# Replacements in a minibinder against flagellar assembly factor FliW

Target, FliW from a Vulcanimicrobiota bacterium (possibly one domain of the protein): MNEVSVQSMPESTTIEFPRFGSSTFSPTDIFAFDWGLPGFPALHRWVALTLDTQPNFVWLQSLDDLNVAIPTADPYALFDDYAPRIPAYAVASLAIADPTDFATLCVVIVSANAEEMSMNLFAPILLNLKTRRGRQVPLDGSSYSVRTPMPRKASAGESVAPQGG

Starting design, an 80-residue minibinder: PGFKSKENIDYAKTFLKYPQLRGFAEELLRILNSKLNNDETHEEVYKLMLRFKKKFRDSKDPAVLKFLKFLIFLPEFGSN

The site lay mostly on target loops. In the starting model, binder helix 3 ran along the target stretch from Y76 to R85, which included the acidic D80 and D81 and ended in a salt bridge between target R85 and binder D39. Helix 4 placed binder I72, F73 and F77 against a largely nonpolar surface formed by target Y76, V91, I96, P99 and F102, while binder E76 hydrogen-bonded to target Y76 and T104.

Every structure and binding effect described here was computed, and none was measured. Each variant was built on the running best, initially the starting design, and compared with it.

## D39E and H42F

The predicted verdict on D39E with H42F was much worse binding. In helix 3, binder D39 had formed its salt bridge with target R85, and binder H42 had hydrogen-bonded to and packed against the same arginine. Glutamate kept the charge on a longer arm, whereas phenylalanine gave up the polar ring atoms. The variant could not be placed reliably on the target, and neither replacement could be blamed individually.

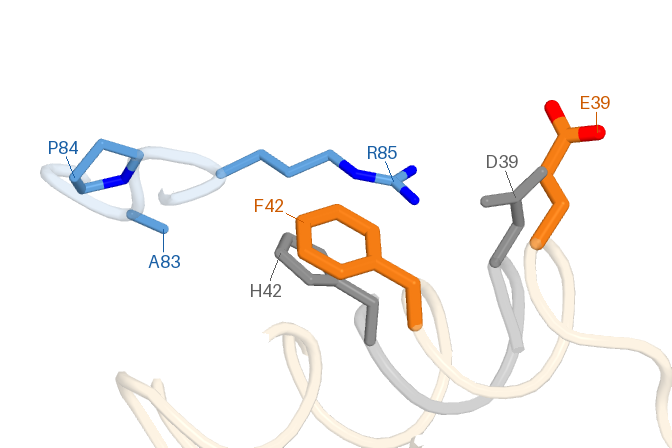
H42F and D39E near target A83, P84 and R85, with old side chains gray, new ones orange and target residues blue. Only one of the repeated predictions is pictured each time, with dashes for its possible hydrogen bonds; the discussion ignores those that don't recur across predictions.

## S79V

Against the running best, S79V was predicted to underperform by a wide margin. Neither serine nor valine at this binder loop position touched the target consistently. Elsewhere, binder E76 lost its hydrogen bond to target T104, binder L50 moved from target D80 to D81, and binder K53 settled against target D80. The effect seemed indirect, and these changes did not clearly explain its size.

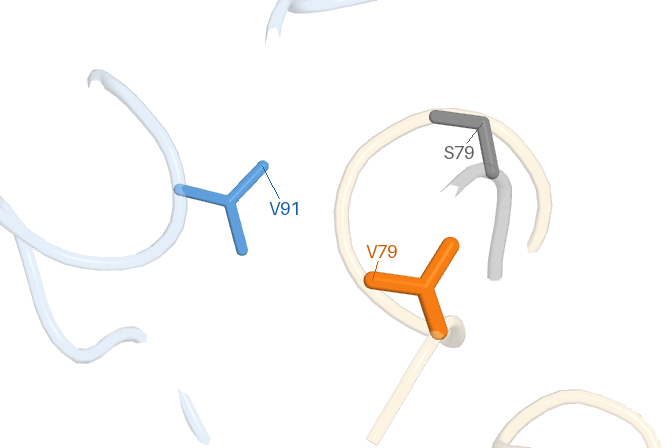
S79V near target V91, with the old binder laid onto the new pose.

## F73W

The F73W variant was dropped, as it was predicted to bind worse. Binder F73, in helix 4, had rested on target P99 and F102. Tryptophan kept both, reached target A97 and D98, and hydrogen-bonded to the backbone of target I96. However, the hydrogen bonds from binder H42 to target R85 and from binder E76 to target T104 disappeared, as did the packing of binder L50 on target D80. The larger ring may have gained its local contacts at the expense of the wider fit.

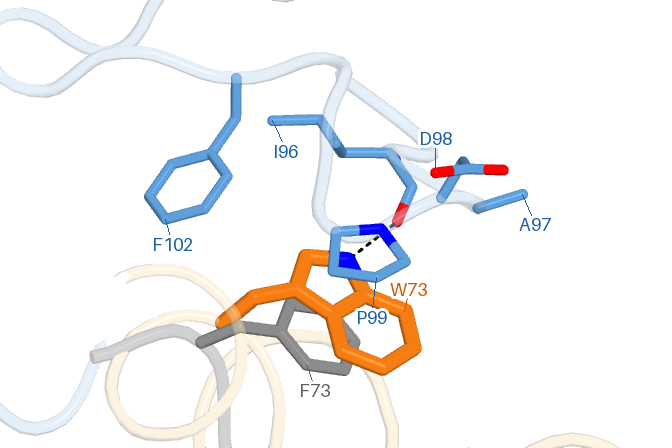
F73W beside target I96, A97, D98, P99 and F102.

## Y11F, E76H and F77Y

Modelling Y11F, E76H and F77Y suggested far poorer binding. Binder position 11, in helix 1, lost its faint contact with target T100. Binder H76 lay against target R85, I86 and V91 and bonded to the I86 backbone, giving up the glutamate's hydrogen bonds to target Y76 and T104. Binder F77 had nestled among target V91, I96 and F102, but tyrosine turned toward target A97 and P99, its hydroxyl perhaps ill suited to the nonpolar patch. The binder shifted, and its M49 and L50 lost their packing. No single cause was isolated.

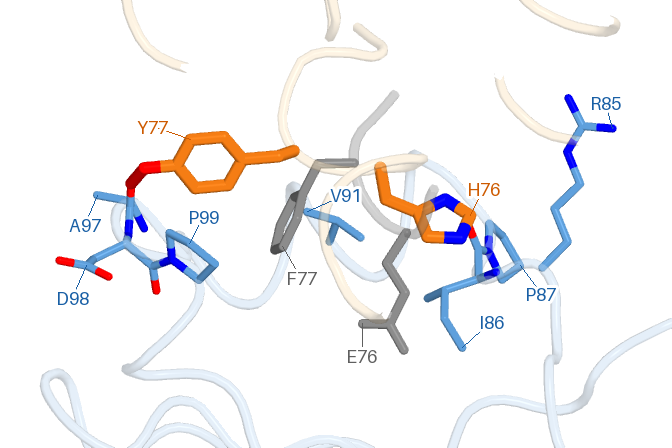
E76H and F77Y near target R85, I86, V91, A97 and P99, with the old binder laid onto the new pose.

## Y11I, F73Y and E76I

For Y11I, F73Y and E76I, the computed consequence was a large loss of binding. Binder I11 only grazed target D98. Binder Y73 extended its packing to target Y76 and A103 and hydrogen-bonded to target T104. Binder I76 packed against target I86, V91 and F102, but its side chain could not hydrogen-bond. The pose moved, separating binder M49, I72 and F77 from target Y76, F102 and V91, respectively. The new contacts apparently did not compensate for the lost ones.

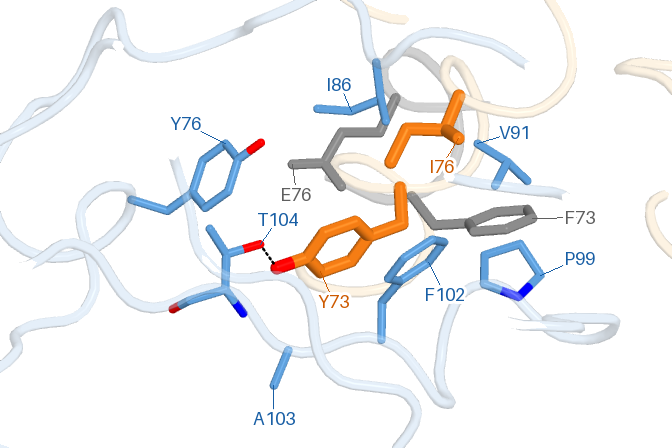
F73Y and E76I among target Y76, I86, V91, P99, F102 and T104.

## Y46G and R57N

The verdict on Y46G with R57N was sharply worse predicted binding. Binder Y46, in helix 3, had covered target A83 and hydrogen-bonded to the backbone of target P84, while binder R57, in a loop, had brushed target D80. No dependable pose emerged. Glycine removed the side chain and tends to destabilize helices, and asparagine removed a positive charge near an acid, so either could have contributed.

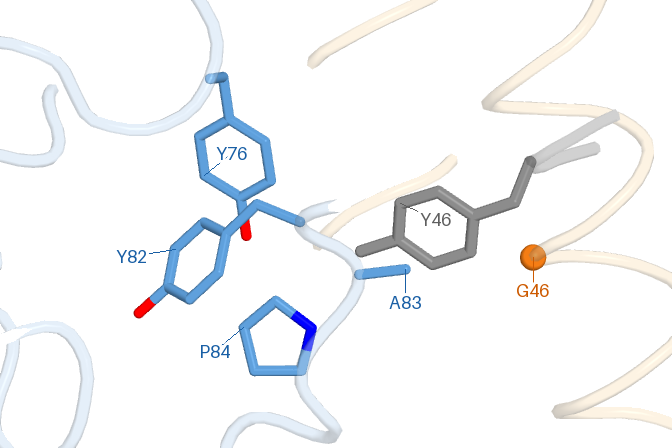
Y46G near target Y76, Y82, A83 and P84.

## D39N, K60I and N80Q

The set D39N, K60I and N80Q fell far short of the running best in predicted binding, and its placement was uncertain. Of the two binder loop residues, K60 had made no lasting target contact and N80 had only skimmed target A88. Neutralizing binder D39 removed the charge that had paired with target R85, a plausible but unisolated cause.

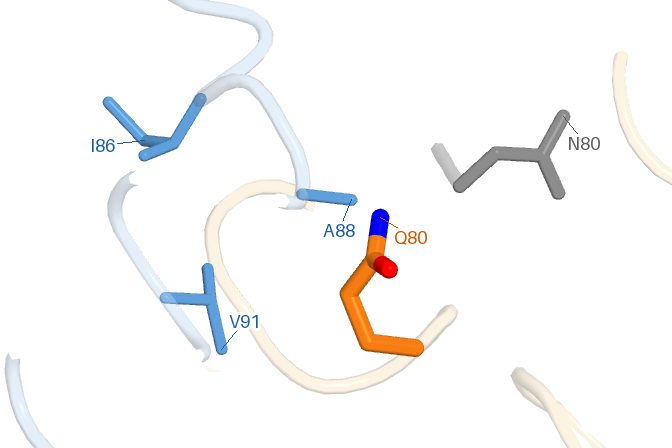
N80Q near target I86, A88 and V91, with the variant laid onto the earlier design's pose.

## E76Y

The E76Y variant was discarded, with much weaker predicted binding and no trustworthy pose. This lone replacement put a bulky, neutral ring where the binder's glutamate had hydrogen-bonded to target Y76 and T104 and lain against target I86. Together with the histidine and isoleucine variants, it suggested that this spot needed a slender hydrogen-bond acceptor.

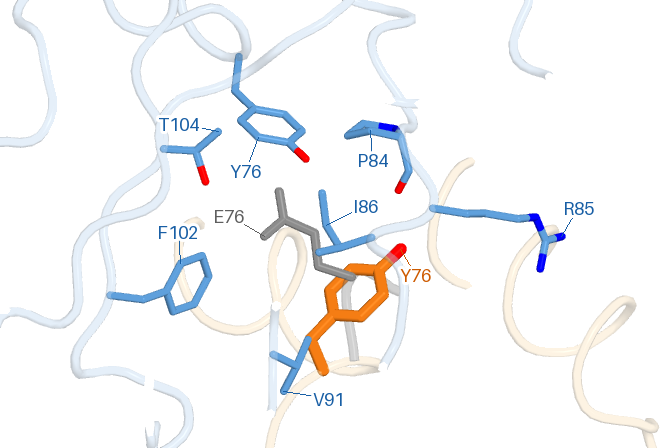
E76Y among target Y76, P84, R85, I86, F102 and T104, with the variant laid onto the earlier design's pose.

## H42F and S79E

Modelling H42F with S79E pointed to far poorer binding, with no well-defined complex. Phenylalanine could not supply the hydrogen bond from binder H42 to target R85. Binder S79 had lacked a steady target contact, yet replacing it with valine alone had been very costly, so the loop replacement might have accounted for this loss.

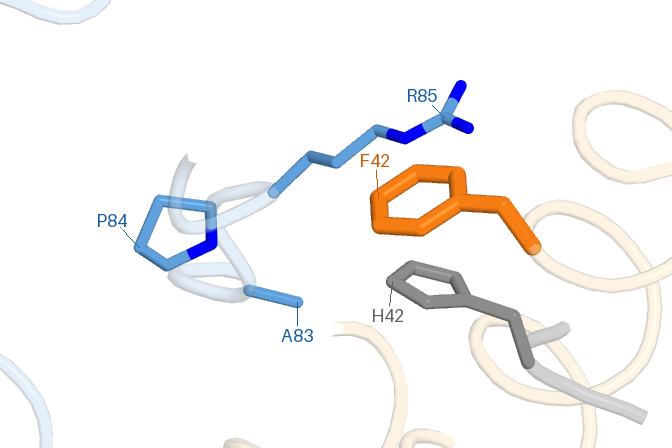
H42F near target A83, P84 and R85.

## Y46S, I72L and F73Y

The computed consequence of Y46S, I72L and F73Y was much weaker binding. Binder S46 no longer reached target A83 or P84. In helix 4, binder L72 kept target Y76 but lost F102, and binder Y73 traded packing on target P99 for a hydrogen bond to target T104. The binder shifted, and its H42, M49 and L50 each lost an interaction. Both helices seemed less well seated, though the three effects could not be separated.

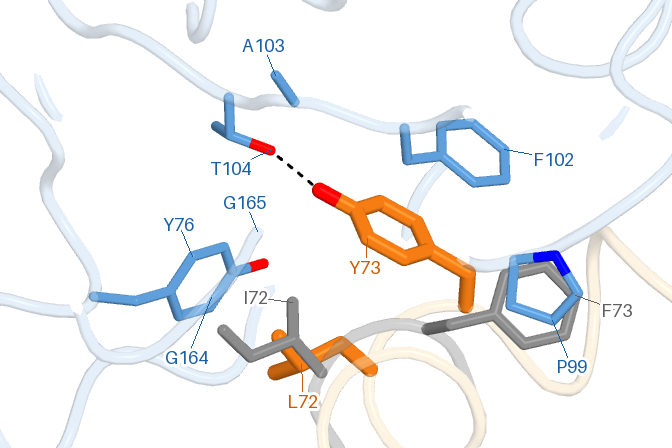
F73Y and I72L near target Y76, P99, F102, A103 and T104.

## Y46L

The predicted verdict on Y46L was improved binding, and it became the running best. Leucine kept the packing on target A83 but lost the hydrogen bond to the P84 backbone. Binder E76 now packed on target P84 and formed a backbone-to-backbone hydrogen bond with target I86, which binder F77 also reached. A smaller side chain, still long enough to cover target A83, may have let helix 4 settle closer.

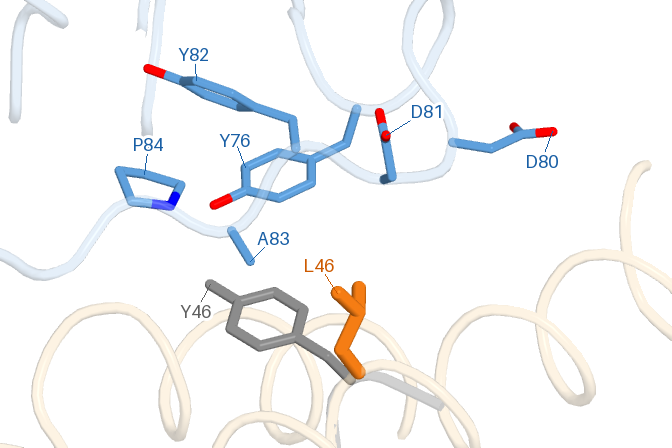
Y46L beside target Y76, D80, D81, Y82, A83 and P84.

## H42Q, K66N and F73L

Against the new running best, H42Q, K66N and F73L were predicted to underperform badly. Binder H42 had by now bonded to the target A83 backbone and packed on A83 and R85; glutamine engaged only R85. Binder position 66, in helix 4, stayed on target T100, while binder L73 kept target P99 and F102 but lost I96. The pose shifted and, despite some new contacts, binder D39 lost its salt bridge and binder L46 left target A83. These losses may have mattered, but could not be assigned to one replacement.

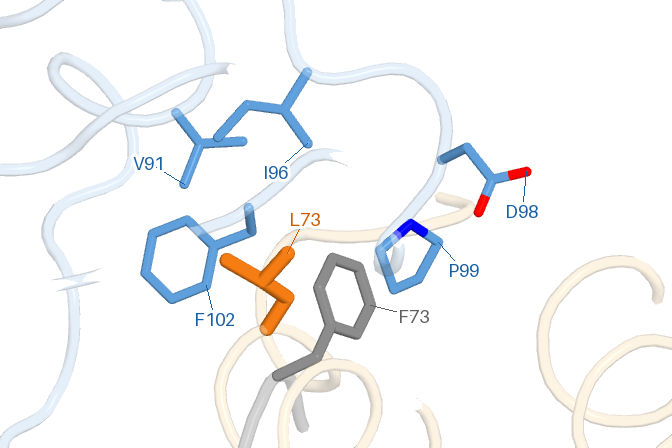
F73L near target V91, I96, D98, P99 and F102.

## F70V

The F70V variant was rejected, with a large fall in predicted binding. Binder F70, in helix 4, had packed on target P99, and the shorter valine made no steady contact. The binder moved, its I72 left target F102, and its E76 lost the recently gained contacts with target P84 and I86. Aromatic rings pack well on proline, and this one probably helped hold the helix in position.

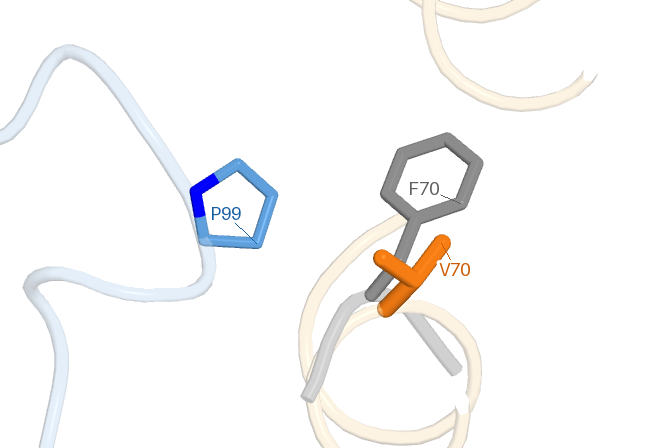
F70V beside target P99.

## L46K and K66R

Modelling L46K with K66R suggested better binding, and both were carried forward. Binder K46 kept target A83 and also packed on target D81. Lysine's long hydrocarbon stem could plausibly stand in for leucine while bringing positive charge near an acidic loop, although no salt bridge appeared. Binder R66 lost the earlier contact with target T100, and binder F73 gained target A97 and D98. The credit could not be divided.

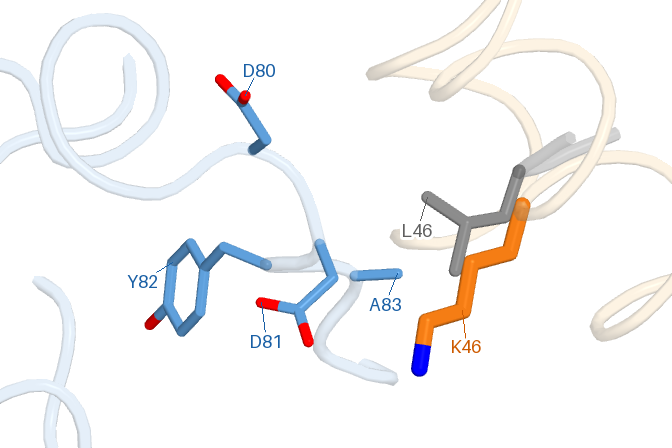
L46K beside target D80, D81, Y82 and A83.

## H42F, L50K and P75L

For H42F, L50K and P75L, the computed consequence was improved binding, and all three entered the running best. Binder F42 packed on target A83 and R85 without the histidine's backbone hydrogen bond. In helix 3, binder L50 had lain against target D80 and D81, and lysine replaced that nonpolar contact with a salt bridge to D81. Binder position 75 remained only marginally in touch with target A83 to R85, though removing proline may have steadied helix 4. The charge pairing was an attractive but unisolated explanation. H42F, present in two earlier losing variants, was evidently tolerated here.

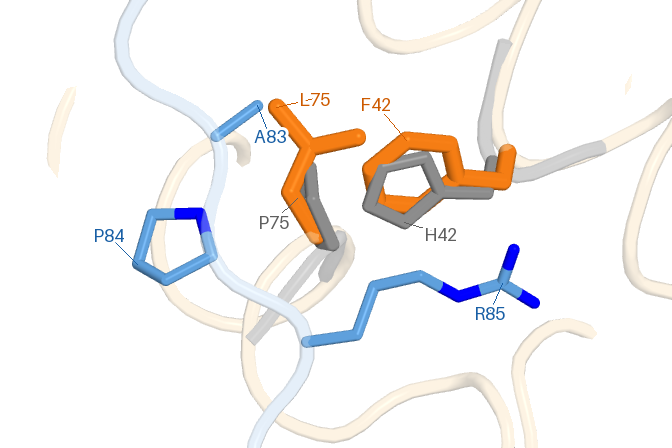
H42F and P75L near target A83, P84 and R85.

## F42D

The verdict on F42D was essentially steady predicted binding, so the running best kept phenylalanine. Aspartate gave up packing on target A83 but stayed against R85 and formed a salt bridge with it. Binder E76 lost its packing on target P84, and binder S79 lost a hydrogen bond it had acquired with target R85. The gain and losses appeared to cancel.

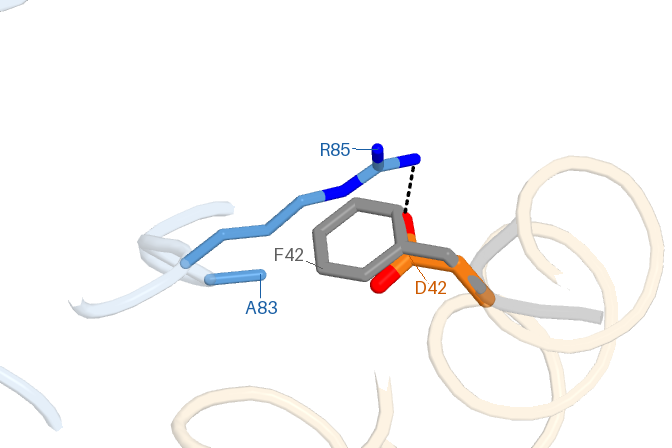
F42D beside target A83 and R85.

## The final design

The overall best carried H42F, Y46K, L50K, K66R and P75L. It was predicted to bind far better than the starting design, with a confidently modelled interface.

Final sequence: PGFKSKENIDYAKTFLKYPQLRGFAEELLRILNSKLNNDETFEEVKKLMKRFKKKFRDSKDPAVLRFLKFLIFLLEFGSN

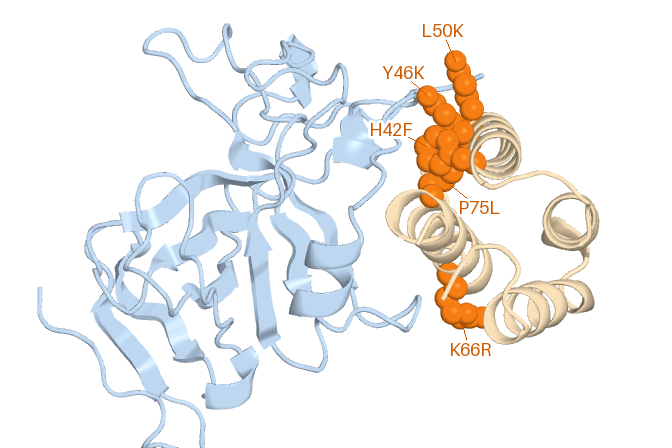
The whole final complex, with the target pale blue, the binder pale orange and side chains that differ from the start as orange spheres.

## What the predictions favored against FliW

On helix 4, the predictions favored phenylalanines on the target's nonpolar surface: binder F70 on target P99, binder F73 across target A97 to P99 and F102, and binder F77 among target I86, V91, I96, F102 and L126. Binder I72 packed on target Y76 and F102, binder K69 bonded to the target F102 backbone, and binder E76 supplied hydrogen bonds to target Y76 and T104.

Along helix 3 and the following loop, they favored complementary charge. Binder D39 paired with target R85, binder K50 with target D81, and binder K53 and R57 with target D80, while binder M49 packed on target Y76. Binder position 46 suited leucine or lysine over target A83, and position 42 accepted either an aromatic ring or an acid beside target R85.

The clearest replacements to avoid, each tested alone, were F70V, F73W, E76Y and S79V. Very small residues at binder position 46 and replacements of binder D39 or F77 also fared poorly, though only in combinations. Extra contacts at one position did not ensure better predicted binding when the rest of the interface loosened.